A leucine partway along one target helix sat at the heart of this site, with side chains from both helices of a 66-residue minibinder gathered around it. The target was a chemotaxis protein from Synechococcales, or possibly one domain of it.

Target sequence: MAGIRDQAFMATCGRLATLLNLSASTARQRVDYQASQQGIKDAAGRLEIAEQMLEAAKAKSVQQGRLLDAQLNALENEANFLDED

Starting binder: SQERYKRNIRGFQNRLRRAQRLTRIARGRGARASLRLLRSLIRLIHEFLRFNRALLARARAKAAAQ

Co-folded model of the target and the binder:
Amino acid sequence: MAGIRDQAFMATCGRLATLLNLSASTARQRVDYQASQQGIKDAAGRLEIAEQMLEAAKAKSVQQGRLLDAQLNALENEANFLDED
Amino acid sequence: SQERYKRNIRGFQNRLRRAQRLTRIARGRGARASLRLLRSLIRLIHEFLRFNRALLARARAKAAAQ
Repeated sequence: MAGIRDQAFMATCGRLATLLNLSASTARQRVDYQASQQGIKDAAGRLEIAEQMLEAAKAKSVQQGRLLDAQLNALENEANFLDED
Repeated sequence: SQERYKRNIRGFQNRLRRAQRLTRIARGRGARASLRLLRSLIRLIHEFLRFNRALLARARAKAAAQ
């Protein structure tokens, strides 16, 4: 079980979990579910699925940045209301 | 690409500075609800920084091994 691909799989699932704000086990379960839907059971195929899902989640960095900007803007407006003329 | 990751990192670094400044203000005002929100936002920012930094490092290592 301690193959290089298994370590890469777990690391990729960890990165996916961080990006999606999930536990590592939840992210792994989602990858395994996706692999199961495609009939993929081998280590190389599972890693490829995890990498594909991570690539798709990369597009969400921009989206999450916009959401953060909106929240920060709102908090900044509240903070500045005491300094308004 | 490497440029996308760099842009994301720069953007989240700026958001981190904004959140940290707001945290100082909220702490001085005793605004506990704002502090809870800011802590969760800072945690999320660090997760996206870690992610994009890892992807950038991987892309650079790949390019260097050509």

That leucine was target Leu68. The binder's first helix ran along the target from Ser61 to Leu82, while its second also reached target Arg15, Thr18 and Leu19. Each variant was made from the best design so far, called the parent. Every structure and binding effect here was computed, not measured.

Tyr5→Phe/Asn52→Arg, as modeled, appeared to impair binding. In the parent, Asn52 on the second helix hydrogen-bonded to target Ser61, and Tyr5 on the first grazed target Lys58. A long arginine may fit poorly where a short amide did, but the variant could not be placed reliably, so the cause stayed uncertain.

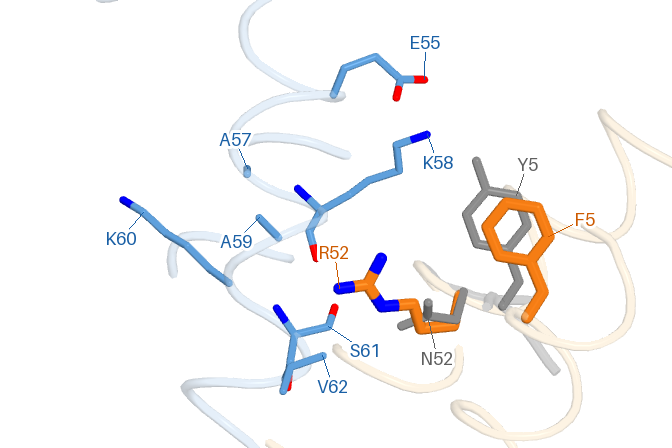
Asn52→Arg and Tyr5→Phe laid onto the parent's pose near target Lys58 and Ser61, with old side chains gray, new ones orange and target residues blue. The close-ups each come from a single predicted structure, whose polar contacts are dashed; a bond that most other predictions lack is treated as absent in the text.

The Leu22→Val/Leu55→Ile variant was predicted to bind less strongly. Binder Val22 still touched target Leu75 and Glu76, while position 55 shifted from target Lys58 to Leu19. Binder Phe48 and Phe51 also lost some packing. Both new side chains branch close to the backbone, which may have suited these helices less well than leucine.

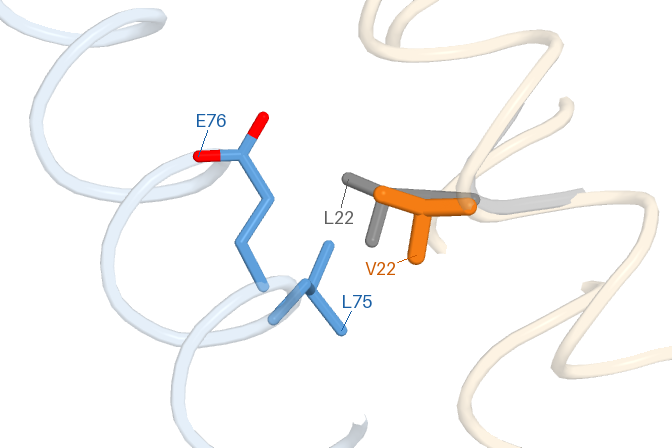
Leu22→Val beside target Leu75 and Glu76, with the parent laid onto the variant's pose.

Relative to the parent, Arg18→Met/Arg29→Val greatly weakened the predicted association. Binder Arg18 had formed salt bridges with target Asp69 and Glu76 and a hydrogen bond with Asn73, while binder Arg29 had bonded to the backbone of target Ala79. Neither replacement can supply that polar chemistry, a plausible explanation, although the variant gave no dependable pose.

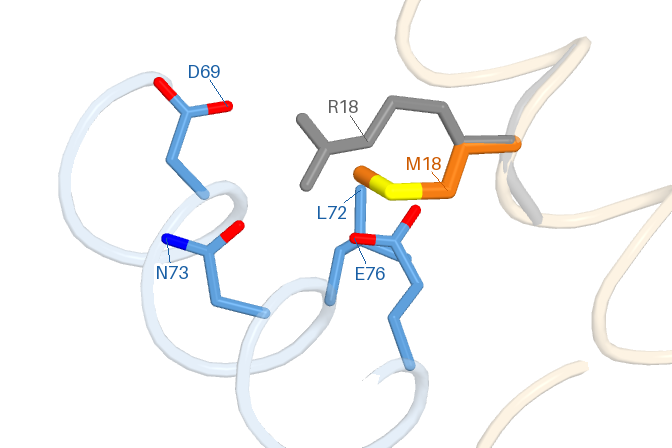
Arg18→Met laid onto the parent's pose among target Asp69, Leu72, Asn73 and Glu76.

In the Arg58→Phe/Lys62→Asp variant, computed recognition of the target was better. Binder Arg58 had held its positive charge close to target Arg15. Phe58 instead packed against that arginine, Thr18 and Leu19, and Asp62 formed a salt bridge to it where lysine had made no lasting contact. Binder Arg50 also gained hydrogen bonds to the target backbone. Trading repulsion for attraction probably helped, though neither change was tested alone. This became the parent.

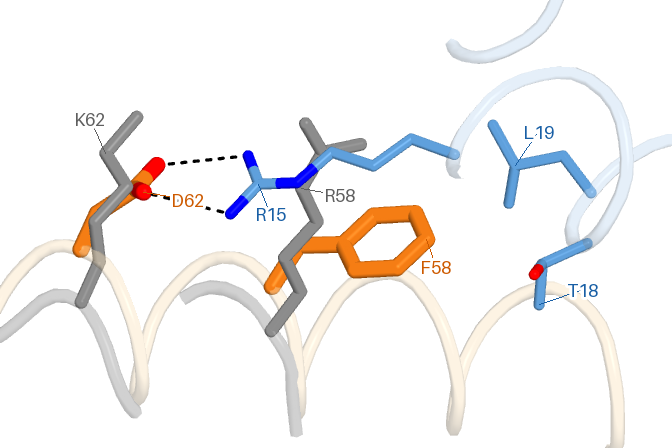
Arg58→Phe and Lys62→Asp near target Arg15, Thr18 and Leu19, with the earlier binder laid onto the new pose.

For Arg50→His/Phe58→Ile, predicted affinity declined sharply. Binder Arg50 had bonded to the backbone of target Thr18 and Leu19 and rested against Asn21, whereas the shorter histidine found no stable partner. Ile58 kept target Arg15 and Thr18 but lost Leu19. Both changes seemed to loosen the same patch.

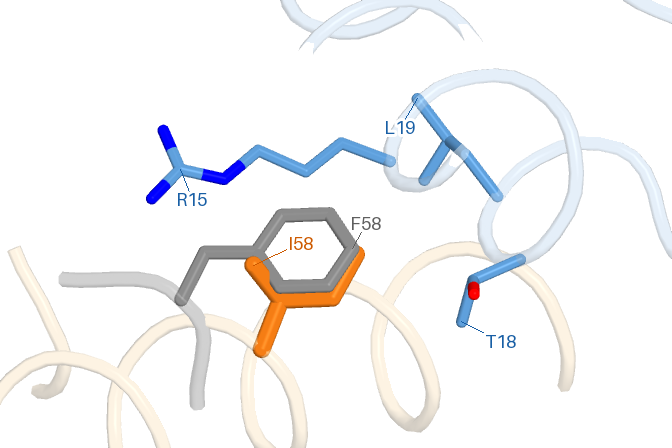
Phe58→Ile beside target Arg15, Thr18 and Leu19.

Modeled alone, Arg15→Glu on the binder's first helix appeared to hinder binding. The arginine had made a salt bridge with target Asp69, bonded to the backbone of Gly65 and lain across Leu68 and Leu72. Glutamate retained only the Leu72 packing and brought a negative charge near Asp69, probably turning attraction into repulsion.

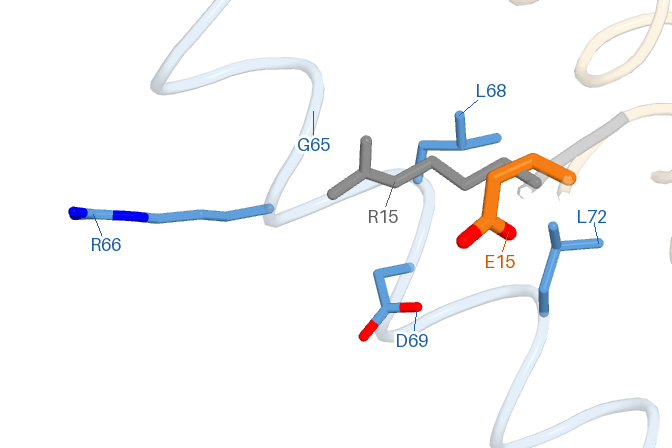
Binder Arg15→Glu among target Gly65, Leu68, Asp69 and Leu72.

The Leu41→Met/Phe51→Ile variant was expected to bind more strongly. On the second helix, Met41 kept leucine's contacts with target Leu68 and Gln71 and added Leu72. Ile51 only brushed target Leu19, where phenylalanine had packed against Leu19, Ala57 and Lys58. Methionine's flexible reach may have outweighed that loss, but the gain belonged to the pair, and both were carried forward.

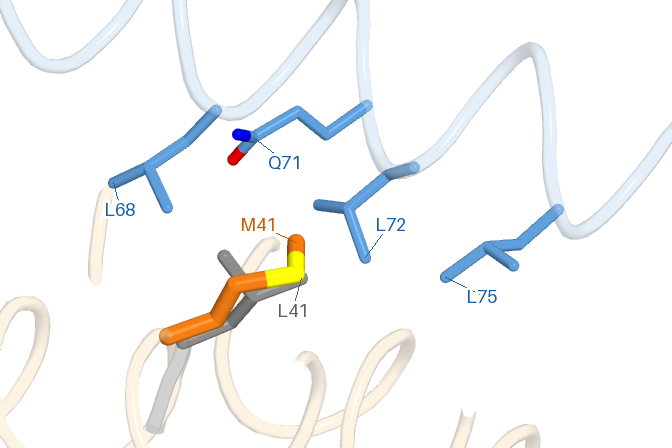
Leu41→Met with target Leu68, Gln71, Leu72 and Leu75.

Compared with this parent, Phe12→His/Met41→Ser weakened the modeled association. Binder Phe12 had covered target Ser61, Gly65 and Leu68, while histidine hardly reached Leu68. Ser41 hydrogen-bonded to target Gln71 but gave up the packing on Leu68 and Leu72. Smaller, polar side chains seemed a poor match for this greasy stretch.

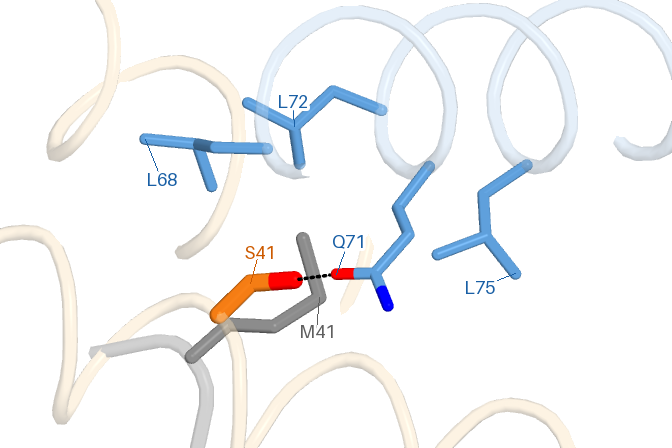
Met41→Ser facing target Leu68, Gln71, Leu72 and Leu75.

With Met41→Leu/Leu44→Met, predicted recognition was poorer. Restoring leucine at binder position 41 removed the contact with target Leu72, and Met44 only skimmed target Leu68, against which Leu44 had packed. That fitted a preference for methionine at 41, though either change could have been responsible.

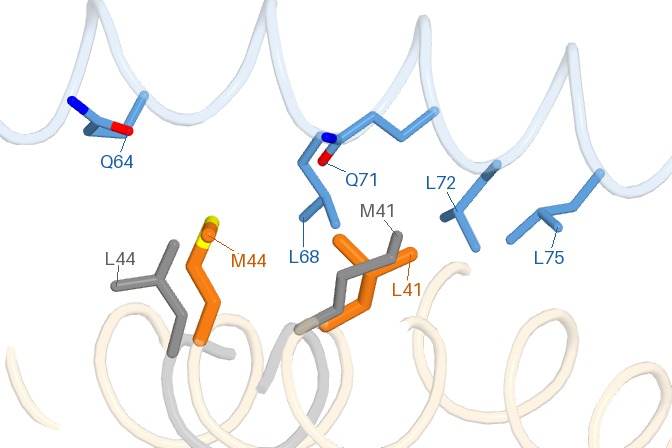
Met41→Leu and Leu44→Met along target Gln64, Leu68, Gln71 and Leu72.

For Arg29→Leu/Ile45→Leu, computed affinity fell steeply. In this parent, binder Arg29 lay against target Leu82 and formed a salt bridge with Asp83. Leucine lost the bridge and scarcely met Leu82. Position 45 still touched target Leu68, but binder Phe12 and Arg15 no longer did, suggesting a disturbance that reached the center of the interface.

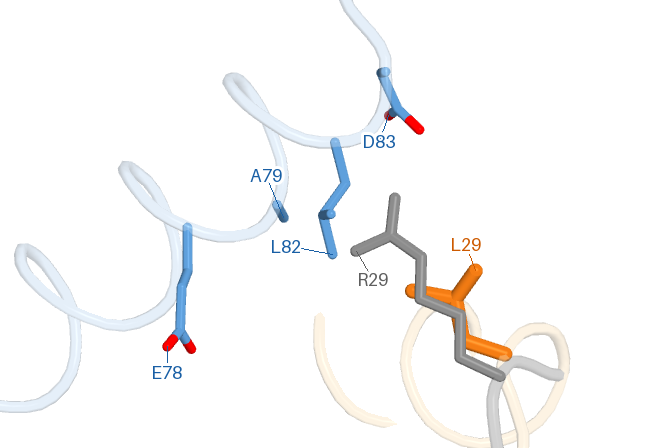
Arg29→Leu near target Ala79, Leu82 and Asp83.

When Phe48→Asn was modeled, it appeared to enhance binding. The ring, on the binder's second helix, had rested on target Lys60, Ser61 and Gln64, all polar residues. Asparagine hydrogen-bonded to Ser61 and Gln64, so its amide probably suited that surface better. Nearby, binder Met41 gained contact with target Leu75, and binder Leu44 with target Gln64. This variant became the parent.

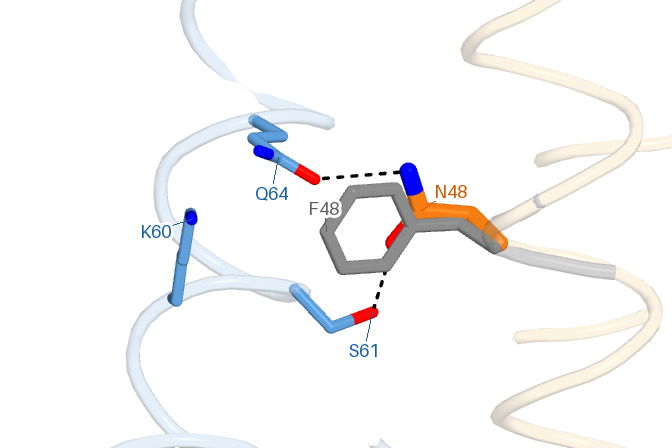
Phe48→Asn beside target Lys60, Ser61 and Gln64.

The Leu44→Phe/Glu47→Asp variant was predicted to bind much less strongly. Phe44 touched target Gln64 and Leu68 just as leucine had, and Asp47 lost only a glancing contact with target Leu19. Binder Asn48 lost its hydrogen bond to target Ser61, perhaps through crowding by the ring, but the contacts did not fully explain so large a drop.

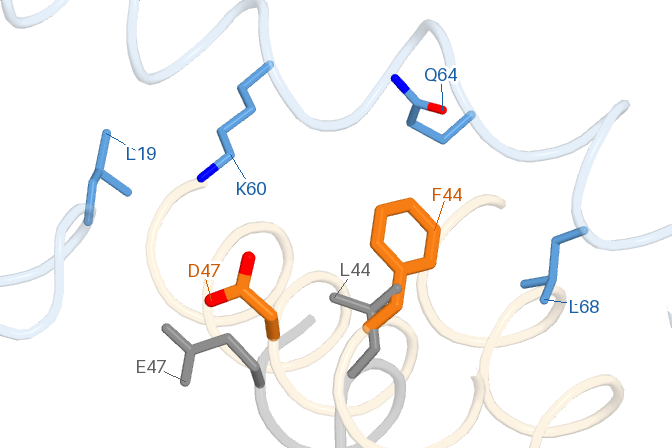
Leu44→Phe and Glu47→Asp with target Leu19, Lys60, Gln64 and Leu68.

Relative to the parent, Leu44→Val/Leu55→Gly severely weakened the computed association. Val44 reached target Gln64 but no longer Leu68, and Gly55 gave up leucine's packing against target Leu19 and Lys58. Both removed hydrophobic surface, and glycine may also have destabilized the binder's second helix.

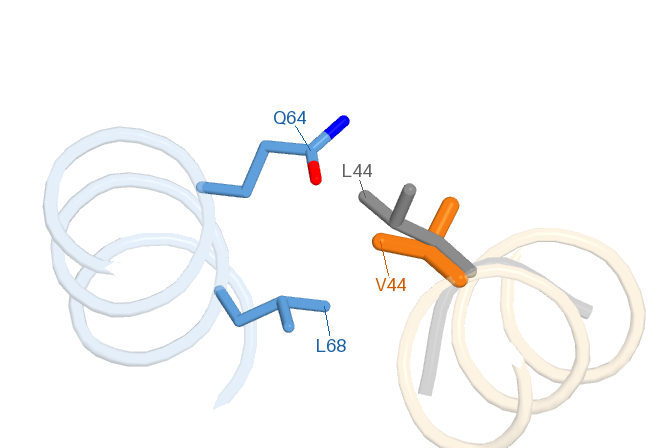
Leu44→Val next to target Gln64 and Leu68.

In the Arg50→Leu/Phe58→Asp variant, modeled recognition was far poorer. Leu50 could not replace arginine's hydrogen bonds to the target backbone. Asp58 gained a salt bridge with target Arg15 but lost the ring's packing on Thr18 and Leu19. The new charge pair was apparently too little compensation.

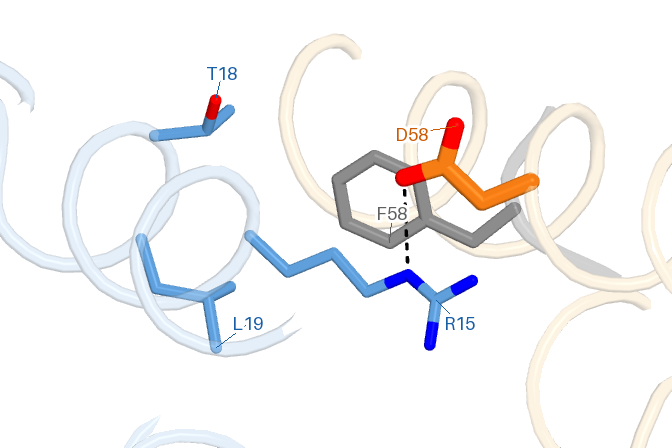
Phe58→Asp beside target Arg15, Thr18 and Leu19.

For Leu44→Ile/Ile51→Phe, predicted affinity held about steady. Ile44 kept target Gln64 but lost Leu68, while the restored Phe51 spread over target Leu19, Ala57, Lys58 and Ser61, where isoleucine had made only faint contact. The effects may have canceled, or both may have been small. The parent was retained.

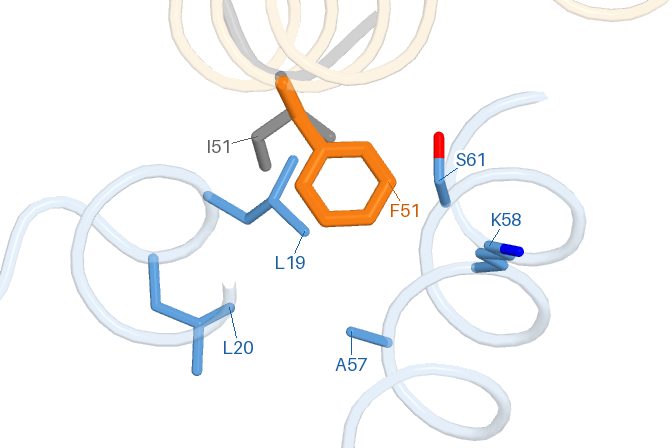
Ile51→Phe among target Leu19, Ala57, Lys58 and Ser61.

Ile45→Val, once modeled, appeared to leave binding essentially unaffected. Both side chains packed against target Leu68 from the second helix, so isoleucine's extra carbon seemed to contribute little. The change was not carried forward.

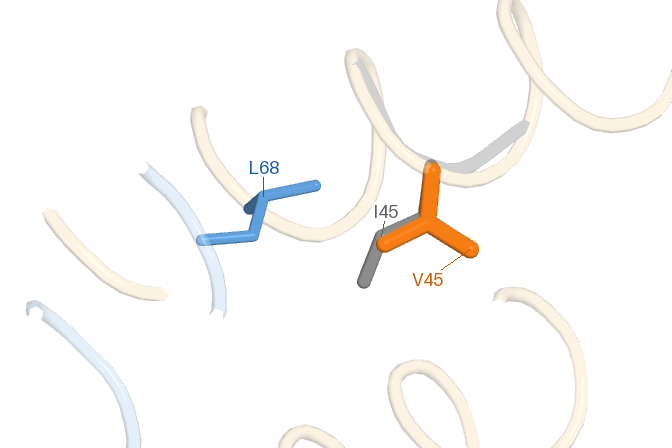
Ile45→Val next to target Leu68.

The Leu44→Ile variant was expected to bind about as strongly as the parent, which stayed in place. This time isoleucine kept contact with both target Gln64 and Leu68. Its neutrality alone suggested that restoring binder Phe51 alongside it had also mattered little.

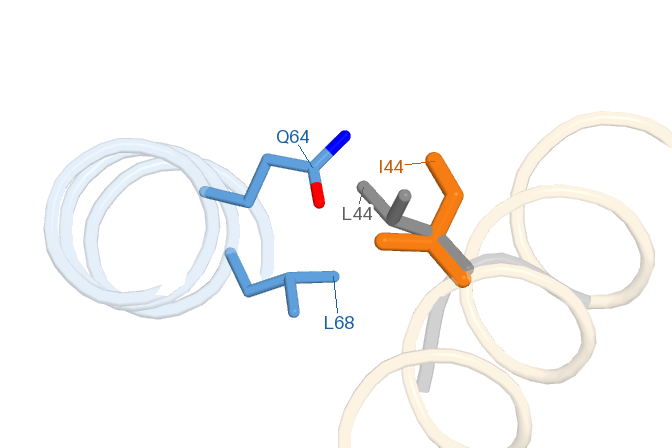
Leu44→Ile facing target Gln64 and Leu68.

Against the parent, Ser34→Lys did not appreciably alter the predicted association. Serine, early in the second helix, had just grazed target Leu75. Lysine packed against it and formed a salt bridge with target Glu78, but binder Ile25 and Arg29 lost contacts with target Ala79, possibly offsetting the gain. The change was not kept.

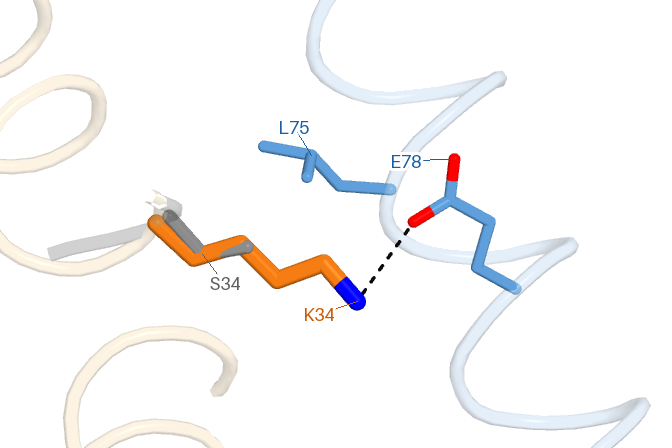
Ser34→Lys near target Leu75 and Glu78.

The best design overall was therefore the one carrying Leu41→Met/Phe48→Asn/Phe51→Ile/Arg58→Phe/Lys62→Asp. It was predicted to bind far better than the starting binder, and its interface was modeled with confidence.

Final binder: SQERYKRNIRGFQNRLRRAQRLTRIARGRGARASLRLLRSMIRLIHENLRINRALLAFARADAAAQ

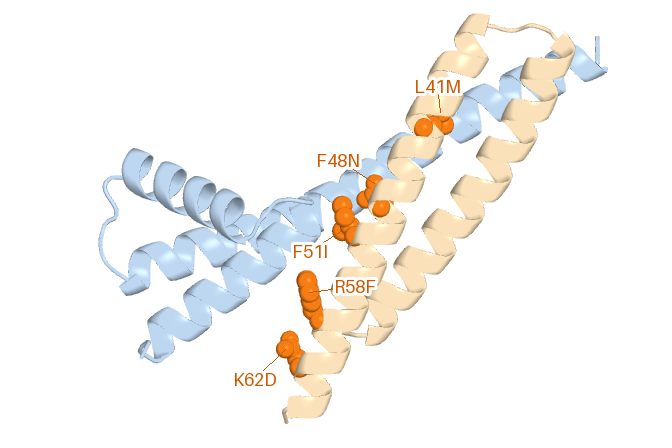
The whole final complex, with the target pale blue, the binder pale orange and the side chains that differ from the start as orange spheres.

Taken together, the predictions favored a hydrophobic center with well-matched polar partners around it. Target Leu68, Leu72 and Leu75 were covered by binder Phe12, Leu22, Leu38 and Met41, along with medium-sized aliphatic residues at 44 and 45. Leucine or isoleucine served at 44, and isoleucine or valine at 45. On the binder's first helix, arginines at 15, 18 and 29 answered the acidic run of target Asp69, Glu76 and Asp83.

On the second helix, the favored design offered small amides at 48 and 52 to target Ser61, with Asn48 also reaching Gln64. Around target Arg15, Thr18 and Leu19, it used Arg50 for backbone hydrogen bonds, Leu55 and Phe58 for packing, and Asp62 for a salt bridge. Binder positions 34 and 51 looked more permissive.

The predictions argued against placing like charges near target Asp69 or Arg15. They also disfavored variants that removed the binder's bridging and hydrogen-bonding arginines, put polar residues at 12 and 41, or brought a ring to 44 or glycine to 55, although most of that evidence came from paired changes. An added salt bridge did not improve predicted binding when existing packing and hydrogen bonds were lost along with it.